User: What surface does this antibody Fv cover on its target, a bacterial gamma-glutamylcyclotransferase AIG2-like domain-containing protein?

Target: MYYFAYGSNLNQKQMKERCPDGKPLFTTVLPNYKLVFAGWSRQWRGGVASIKSLRGDRVRGAIYEVTESCLQRLDRYESGYSRLNVTVFGEDDEPIEAITYVKDGKLEDAAPSKDYLAVIQQGLRDWRLF

Starting design: VH: QVQLQESGPGLVKPSETLSLTCTVSGFSVSDHAWHWVRQAPGKGLEWLGVILKSGSTKYNTPFTSRLTISVDTSKNQFSLKLSSVTAADTAVYYCARLRSSGDQHWGQGTLVTVSS VL: EIVLTQSPDFQSVTPKEKVTITCRASQSVYDILHWYQQKPDQSPKLLIKHASTLLSGIPSRFSGSGSGTDFTLTINSLEAEDAATYYCQQRYSYPVTFGQGTKLEIK

Computed backbone of the complex, before any changes:
């Protein structure tokens, strides 16, 4: 099954620790959503990445191949998020059905911490998503 | 420079298997998704199916029992087999790399006639 | 399966006039709808991606609009070289589907 990462789980070292049997595959795009930083995370001490519907916008991210056991582990790390089924698109525009996480409830915009951004920035480098 | 070229018999008898090969130049066949599209004379485009980078295939609904798309990495080719053909399968067959984010690549098309 | 219905099937058009072709999807494809041009004895050519984005090298007289289920291809001032058959295609879900085509001829 496929998992679409757009935030700190782009960091392959972090993702390997959370989901040891997850396989990084390739980059994809989620259309008609935008990336936001919102809410509050105790772990990161700031706003965290989520996605919000916005027609015409796009979220860049990456696909991991994962097991259900892996997703159950990720559920524990994604406290305050819910699973969302999405269609993302690869290099050849093939549709890929994937699971992603979206922050629960109505979200107030909030700045992410420097530590959180550093993890995401390393993730972007891991996938060459600059 | 990327080129796709269809090859195979131009005439196939009813009830037999139509077999076509697409030779790929400029890309490795294992690195992309590859499509087959056909067009009956005077008719519209009909998508047949795709083989994905993973080797997984997706077929159009009327063809799920008759169509096989496969890859031969040693020859840098992908192929189509359509079993139990009838006159309704007479068409120009295109192989293609279909991208919306950049260049698309289509073969020139090959006419396959199904006739006794 | 998502069915795409184009209108009209055929149109004979005077040069320099505006041409409008519609494509209706049986369910939402969001903006994952593309327009192709096919001239006689040629492979199809992508004109417009994602409902409204014109490909490089395509004349600016071509435009696309719409989202969800209703889409339009417009040629604002038809030229003789635009005589062709036009197809919409959705890539939102498998199976990939095309509209039945719209043939444009020059009067």

Reply: It covers an acidic loop and the neighbouring strands. All structures and outcomes here are computed predictions, not measurements. Numbering is sequential along each chain, without an antibody scheme.

The heavy chain meets the target's acidic run of Glu91, Asp92, Asp93 and Glu94. The light chain rests against target Pro31, Phe89 and Pro95 and hydrogen-bonds to the backbone of Asp92. Each trial starts from the best design so far, the baseline.

User: The first trial changes light-chain tyrosine 30 to asparagine and aspartate 31 to glutamate. Both originals graze target Asn32, and the tyrosine also Arg55. Is predicted binding lower or higher?

Reply: Neither; essentially the same, so the baseline stays. Asn30 hydrogen-bonds to target Asn32, while Glu31 has no lasting contact. Small gains and losses may cancel.

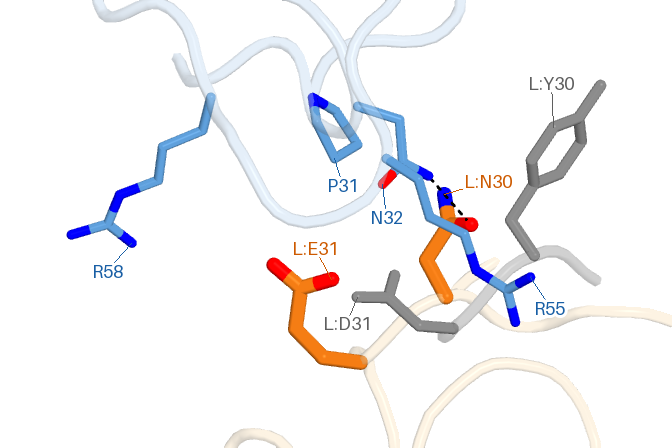
Light-chain tyrosine 30 to asparagine and aspartate 31 to glutamate, with old side chains gray, new ones orange, and target Pro31, Asn32, Arg55 and Arg58 blue. Each close-up shows one of several predicted models, with close polar atoms joined by dashes; only those that persist from model to model count as bonds in the text.

User: Heavy-chain Arg99 forms salt bridges with target Glu91 and Asp92, and light-chain Ser93 brushes target Pro95. True or false: changing arginine 99 to glutamine and serine 93 to glutamate weakens binding.

Reply: True, it is predicted to become far weaker, with no reliable placement of the antibody. Removing a positive charge and adding a negative one probably suits this acidic surface poorly.

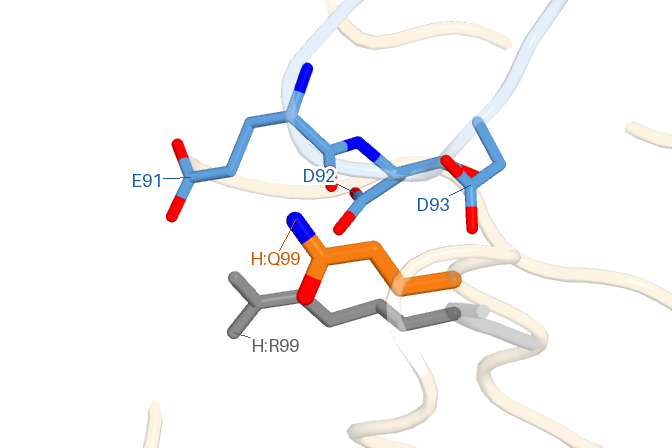
Heavy-chain arginine 99 to glutamine, drawn on the baseline pose beside target Glu91, Asp92 and Asp93.

User: How would you describe the impact of heavy-chain histidine 32 to tyrosine with light-chain tyrosine 94 to glycine? The histidine skims target Asp92, and Tyr94 lies against target Pro95.

Reply: Strongly negative, by prediction, and the bound arrangement is uncertain. Aromatic rings stack well on proline, so glycine may remove an important support, though the heavy-chain change could also contribute.

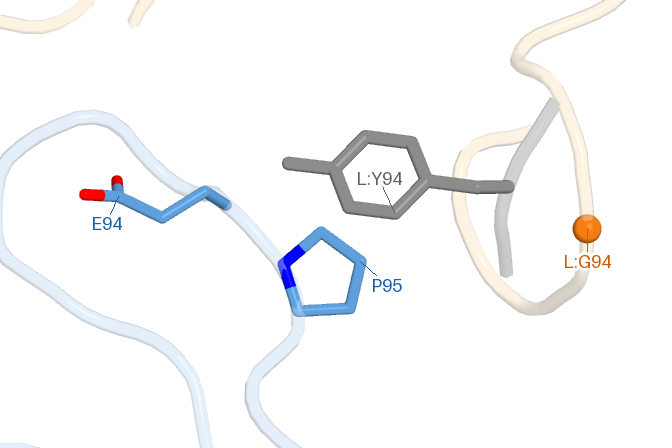
Light-chain tyrosine 94 to glycine, drawn on the baseline pose beside target Glu94 and Pro95.

User: Is binding lower or higher after heavy-chain arginine 99 to histidine and light-chain tyrosine 94 to leucine, replacing the residues behind those salt bridges and that proline contact?

Reply: Much lower in the prediction, which finds no dependable fit. Histidine is mostly uncharged and leucine has no flat ring, so either contact could suffer.

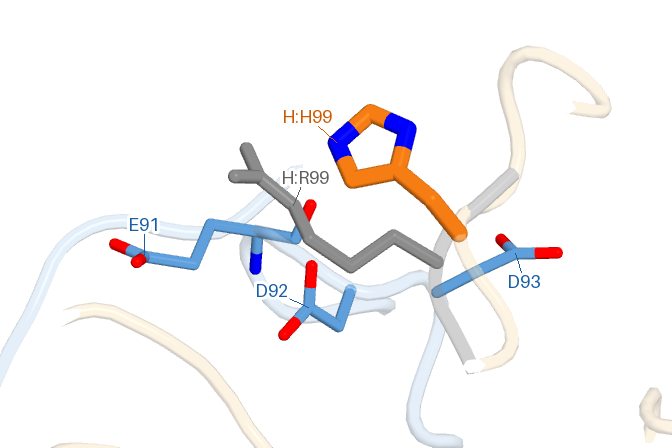
Heavy-chain arginine 99 to histidine, near target Glu91, Asp92 and Asp93.

User: Heavy-chain Ala33 hydrogen-bonds to target Asp92 through its backbone, and heavy-chain Ser100 to target Asp93 through backbone and side chain. True or false: alanine 33 to arginine with serine 100 to tyrosine weakens binding.

Reply: True, computed binding falls sharply, leaving no trustworthy contacts to inspect. Arginine's charge suits the target, but its bulk may not fit where the backbone approaches so closely. The tyrosine may cost something too.

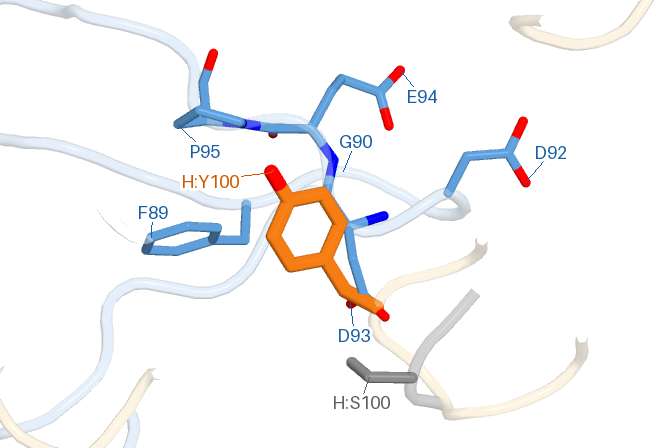
Heavy-chain serine 100 to tyrosine, drawn on the baseline pose with target Phe89, Asp92, Asp93, Glu94 and Pro95.

User: What is the impact of heavy-chain arginine 99 to lysine with light-chain tyrosine 92 to glutamine? The arginine pairs with target Glu91 and Asp92, while the tyrosine only grazes target Thr87, Phe89 and Pro95.

Reply: Strongly positive, the prediction says, and both changes enter the baseline. Gln92 sits against target Thr87 and hydrogen-bonds to it. Lys99 only brushes the acidic run, but heavy-chain Lys53 gains a salt bridge to target Glu91. Keeping the positive charge while giving threonine a polar partner may explain the gain, though neither change is tested alone.

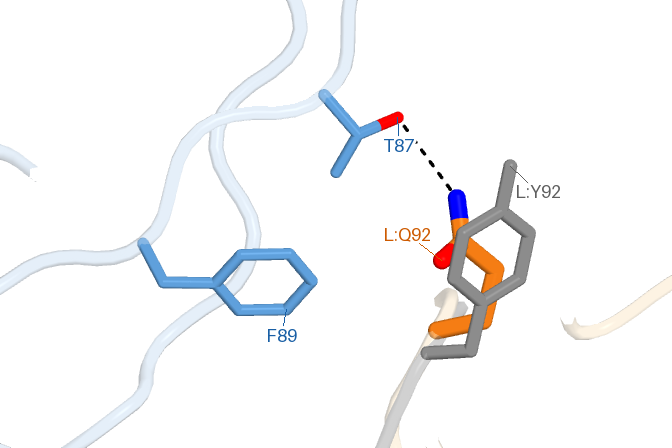
Light-chain tyrosine 92 to glutamine, beside target Thr87 and Phe89.

User: Heavy-chain Ala33 now nestles against target Asp92 as well as bonding to it, and light-chain Tyr94 still meets target Pro95. Is binding lower or higher after alanine 33 to lysine and tyrosine 94 to phenylalanine?

Reply: Far lower, as modelled, with no settled pose. A long side chain at 33 may again crowd the loop, although losing the tyrosine hydroxyl could also matter.

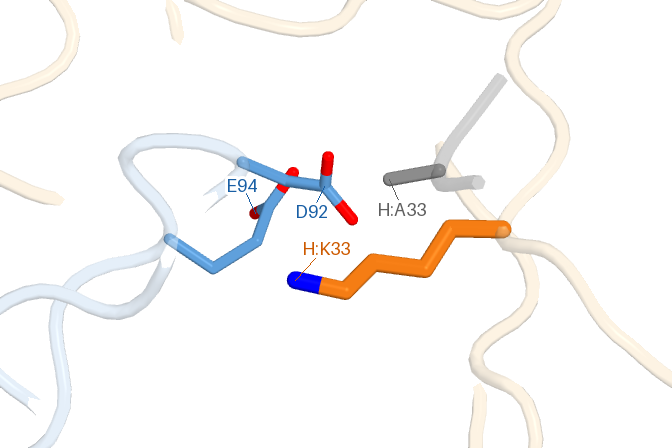
Heavy-chain alanine 33 to lysine, near target Asp92 and Glu94.

User: True or false: heavy-chain leucine 98 to asparagine with serine 100 to tyrosine weakens binding. The leucine lightly touches target Asp92 and Asp93, and the serine bonds to Asp93.

Reply: True, predicted binding is weaker. Asn98 stays in only light contact. Tyr100 keeps the backbone bond and leans on target Asp93, but the side-chain hydrogen bond is gone, which suggests that a small hydroxyl group serves this aspartate better than a ring.

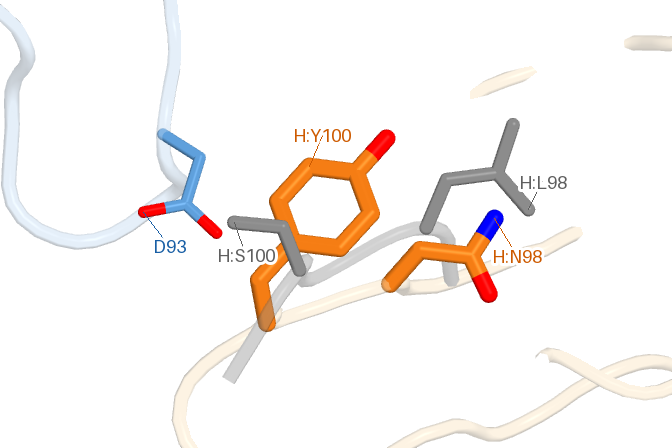
Heavy-chain serine 100 to tyrosine and leucine 98 to asparagine, beside target Asp93.

User: Heavy-chain Ser101 skims target Asp93, and light-chain Asp31 now hydrogen-bonds to target Asn32. How would you describe the impact of serine 101 to phenylalanine with aspartate 31 to lysine?

Reply: Very negative, most likely, and the predicted placement is unreliable. Phenylalanine may crowd the heavy-chain loop, while lysine cannot accept a hydrogen bond as aspartate can.

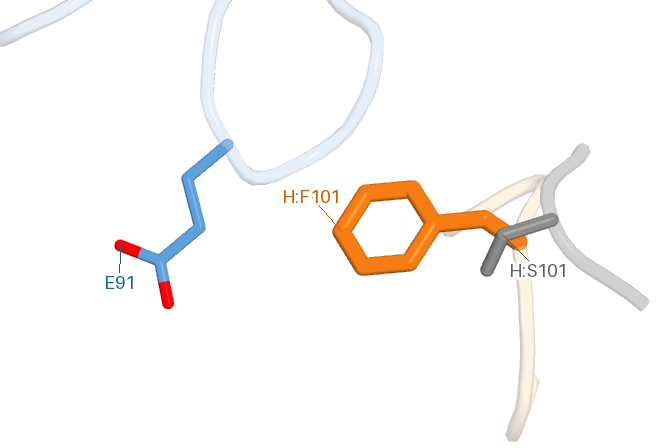
Heavy-chain serine 101 to phenylalanine, near target Glu91.

User: Is binding lower or higher after heavy-chain arginine 97 to aspartate and light-chain tyrosine 94 to alanine? The arginine forms a salt bridge with target Asp92, and the tyrosine covers target Pro95.

Reply: It is expected to be far lower, and no convincing complex emerges. Aspartate probably repels the acidic loop, and alanine offers the proline little surface.

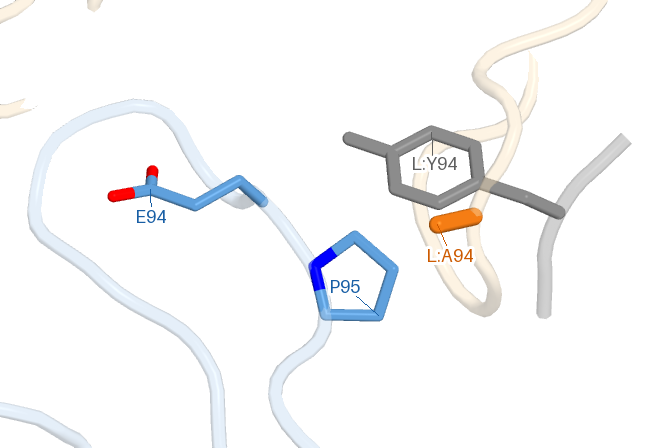
Light-chain tyrosine 94 to alanine, near target Glu94 and Pro95.

User: Light-chain Ser93 grazes target Pro95, and Tyr94 presses on it. True or false: serine 93 to lysine with tyrosine 94 to glycine weakens binding.

Reply: True, modelled binding drops steeply and the pose is unresolved. Every trial so far that removes this ring fares badly, which points to lost packing, though each includes a second change.

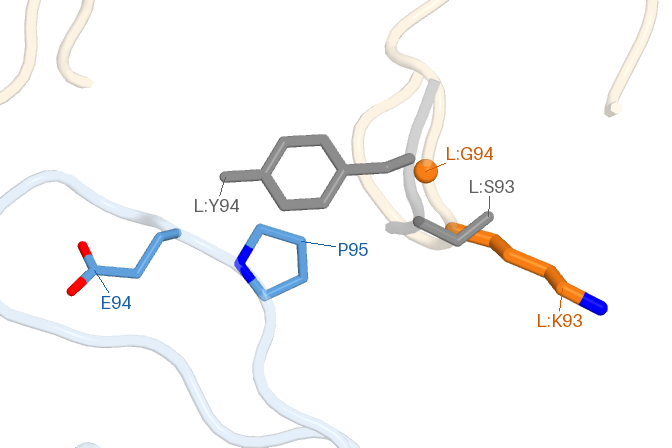
Light-chain tyrosine 94 to glycine and serine 93 to lysine, drawn on the baseline pose with target Glu94 and Pro95.

User: What impact comes from heavy-chain histidine 32 to lysine with light-chain aspartate 31 to tyrosine? The histidine brushes target Asp92, and the aspartate bonds to target Asn32.

Reply: A large negative one is predicted, without a clear binding geometry. Extra positive charge near the acidic loop is apparently not enough. Lysine may fit poorly, or tyrosine may disrupt the bond to Asn32.

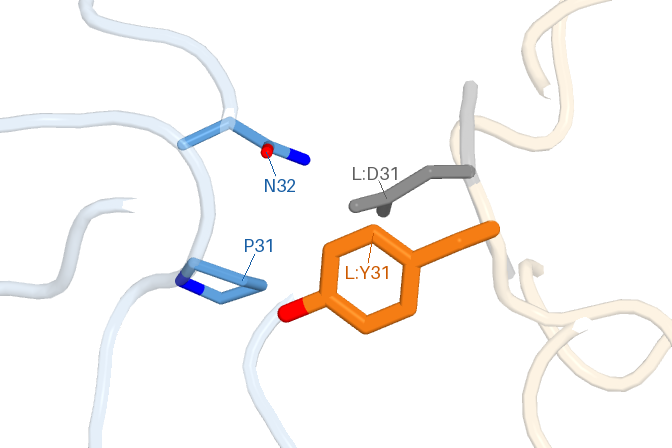
Light-chain aspartate 31 to tyrosine, near target Pro31 and Asn32.

User: Is binding lower or higher after heavy-chain arginine 97 to tyrosine and light-chain aspartate 31 to proline, replacing the partners of target Asp92 and Asn32, respectively?

Reply: Much lower, as computed, with contacts too uncertain to read. Proline removes a hydrogen-bonding side chain and may distort the light-chain loop. The share due to losing arginine cannot be separated here.

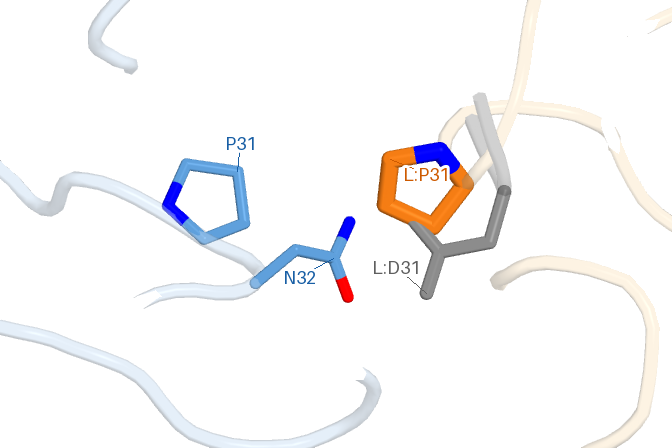
Light-chain aspartate 31 to proline, drawn on the baseline pose beside target Pro31 and Asn32.

User: True or false: heavy-chain arginine 97 to tyrosine with light-chain tyrosine 94 to tryptophan weakens binding. The originals supply the salt bridge to target Asp92 and the ring against target Pro95.

Reply: False, it is predicted to become stronger, and this becomes the baseline. Trp94 spans target Glu94 and Pro95, while Tyr97 has no persistent contact. Heavy-chain Lys99 gains a salt bridge to target Asp93 and a hydrogen bond to the Glu91 backbone. Target Asp92 trades its bond with the heavy-chain Ala33 backbone for one with that of Lys53. The broader ring plausibly helps, and Arg97 appears dispensable in this setting.

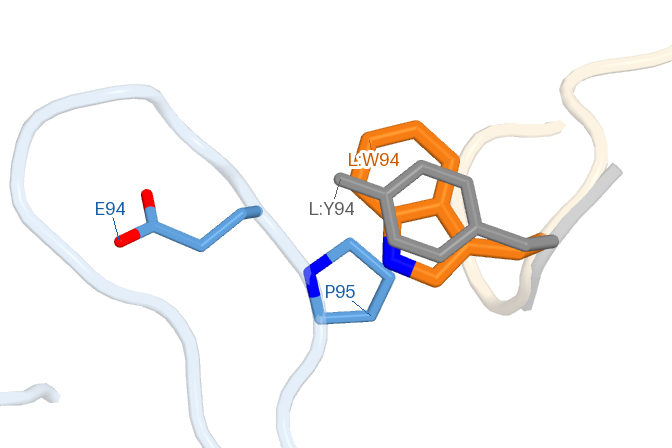
Light-chain tyrosine 94 to tryptophan, beside target Glu94 and Pro95.

User: Heavy-chain Leu52 rests on target Glu94, and light-chain Arg91 now only skims target Phe89, Asp92, Asp93 and Pro95. How would you describe the impact of leucine 52 to arginine with arginine 91 to valine?

Reply: Strongly negative in the prediction. Arg52 forms a salt bridge with target Glu94, touches Ile96 and bonds to the Pro95 backbone, while Val91 meets target Phe89 and Pro95. But the antibody shifts. Although heavy-chain His32 and Ala33 gain bonds to target Asp92, heavy-chain Lys53 loses its own, Lys99 loses its salt bridge, and light-chain Ile32 leaves target Phe89. The attractive new contacts may come at the expense of overall fit.

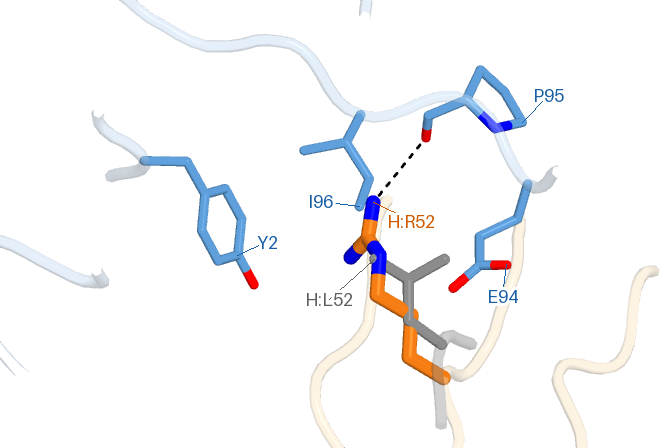
Heavy-chain leucine 52 to arginine, with the old binder laid onto the new pose near target Tyr2, Glu94, Pro95 and Ile96.

User: Is binding lower or higher after heavy-chain glycine 102 to aspartate and light-chain tyrosine 30 to asparagine? Neither original holds a steady target contact in this baseline.

Reply: Higher, by prediction, and both changes are carried forward. Neither new residue holds one either. Heavy-chain His32 and Ala33 gain hydrogen bonds to target Asp92, while heavy-chain Lys53 loses its links to target Glu91 and Asp92, and Lys99 its salt bridge to Asp93. These contacts do not clearly explain the gain, which may be indirect.

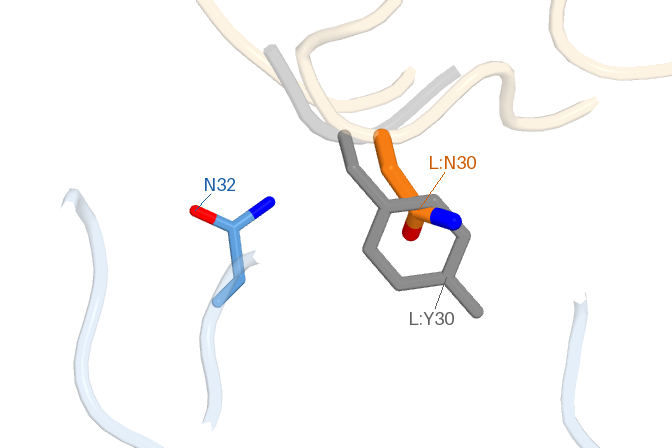
Light-chain tyrosine 30 to asparagine, near target Asn32.

User: Heavy-chain Tyr97 now lies against target Asp92 and hydrogen-bonds to it, and light-chain Arg91 bonds to that residue's backbone. True or false: tyrosine 97 to arginine with arginine 91 to lysine weakens binding.

Reply: False; predicted binding barely shifts, and the baseline stays. Arg97 forms a salt bridge with target Asp92, and Lys91 keeps the backbone bond. Either pair seems able to satisfy this aspartate.

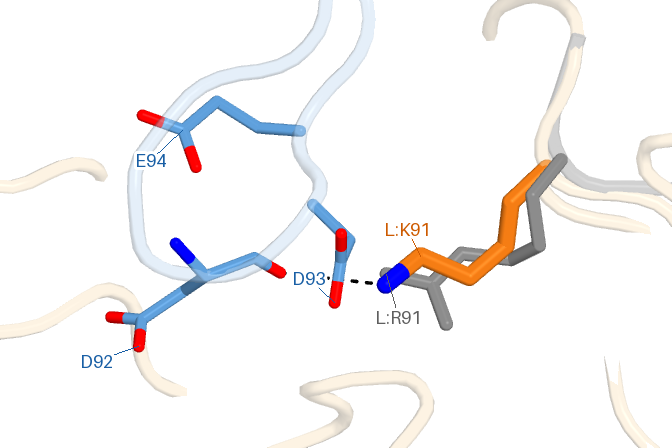
Light-chain arginine 91 to lysine, near target Asp92, Asp93 and Glu94.

User: Which design is best overall?

Reply: The one with heavy-chain Tyr97, Lys99 and Asp102 and light-chain Asn30, Gln92 and Trp94. Its predicted binding is far better than the starting design's, and its interface is confidently modelled.

Final design: VH: QVQLQESGPGLVKPSETLSLTCTVSGFSVSDHAWHWVRQAPGKGLEWLGVILKSGSTKYNTPFTSRLTISVDTSKNQFSLKLSSVTAADTAVYYCAYLKSSDDQHWGQGTLVTVSS VL: EIVLTQSPDFQSVTPKEKVTITCRASQSVNDILHWYQQKPDQSPKLLIKHASTLLSGIPSRFSGSGSGTDFTLTINSLEAEDAATYYCQQRQSWPVTFGQGTKLEIK

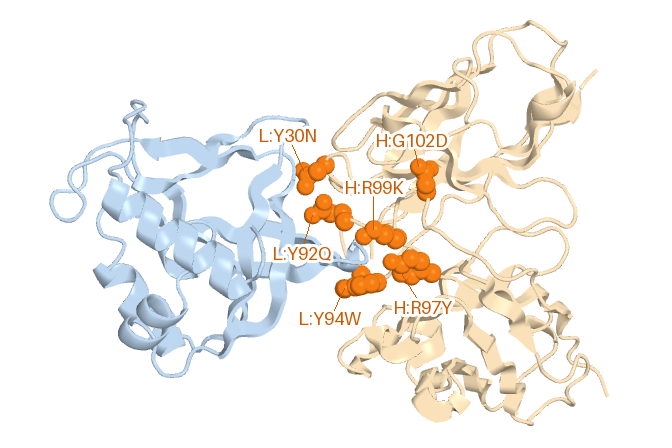
The whole final complex, with the target pale blue, the binder pale orange and side chains that differ from the start as orange spheres.

User: What does this target want from a binder?

Reply: The predictions favor surrounding target Asp92 with hydrogen-bond donors: heavy-chain His32, the backbone of a small Ala33, and tyrosine or arginine at 97, plus arginine or lysine at light-chain 91. Beside them, they favor heavy-chain Lys99 at the target's Glu91 backbone and Ser100 at its Asp93.

On the light chain, they favor a broad ring at 94 over target Glu94 and Pro95, glutamine at 92 against Thr87, isoleucine at 32 against Phe89, and aspartate at 31 facing Asn32.

They disfavor bulk at heavy-chain 33, 100 and 101, losing the positive charge at heavy-chain 99, an acid at heavy-chain 97, and shrinking light-chain 94. Because every trial pairs two changes, each of these preferences remains an inference.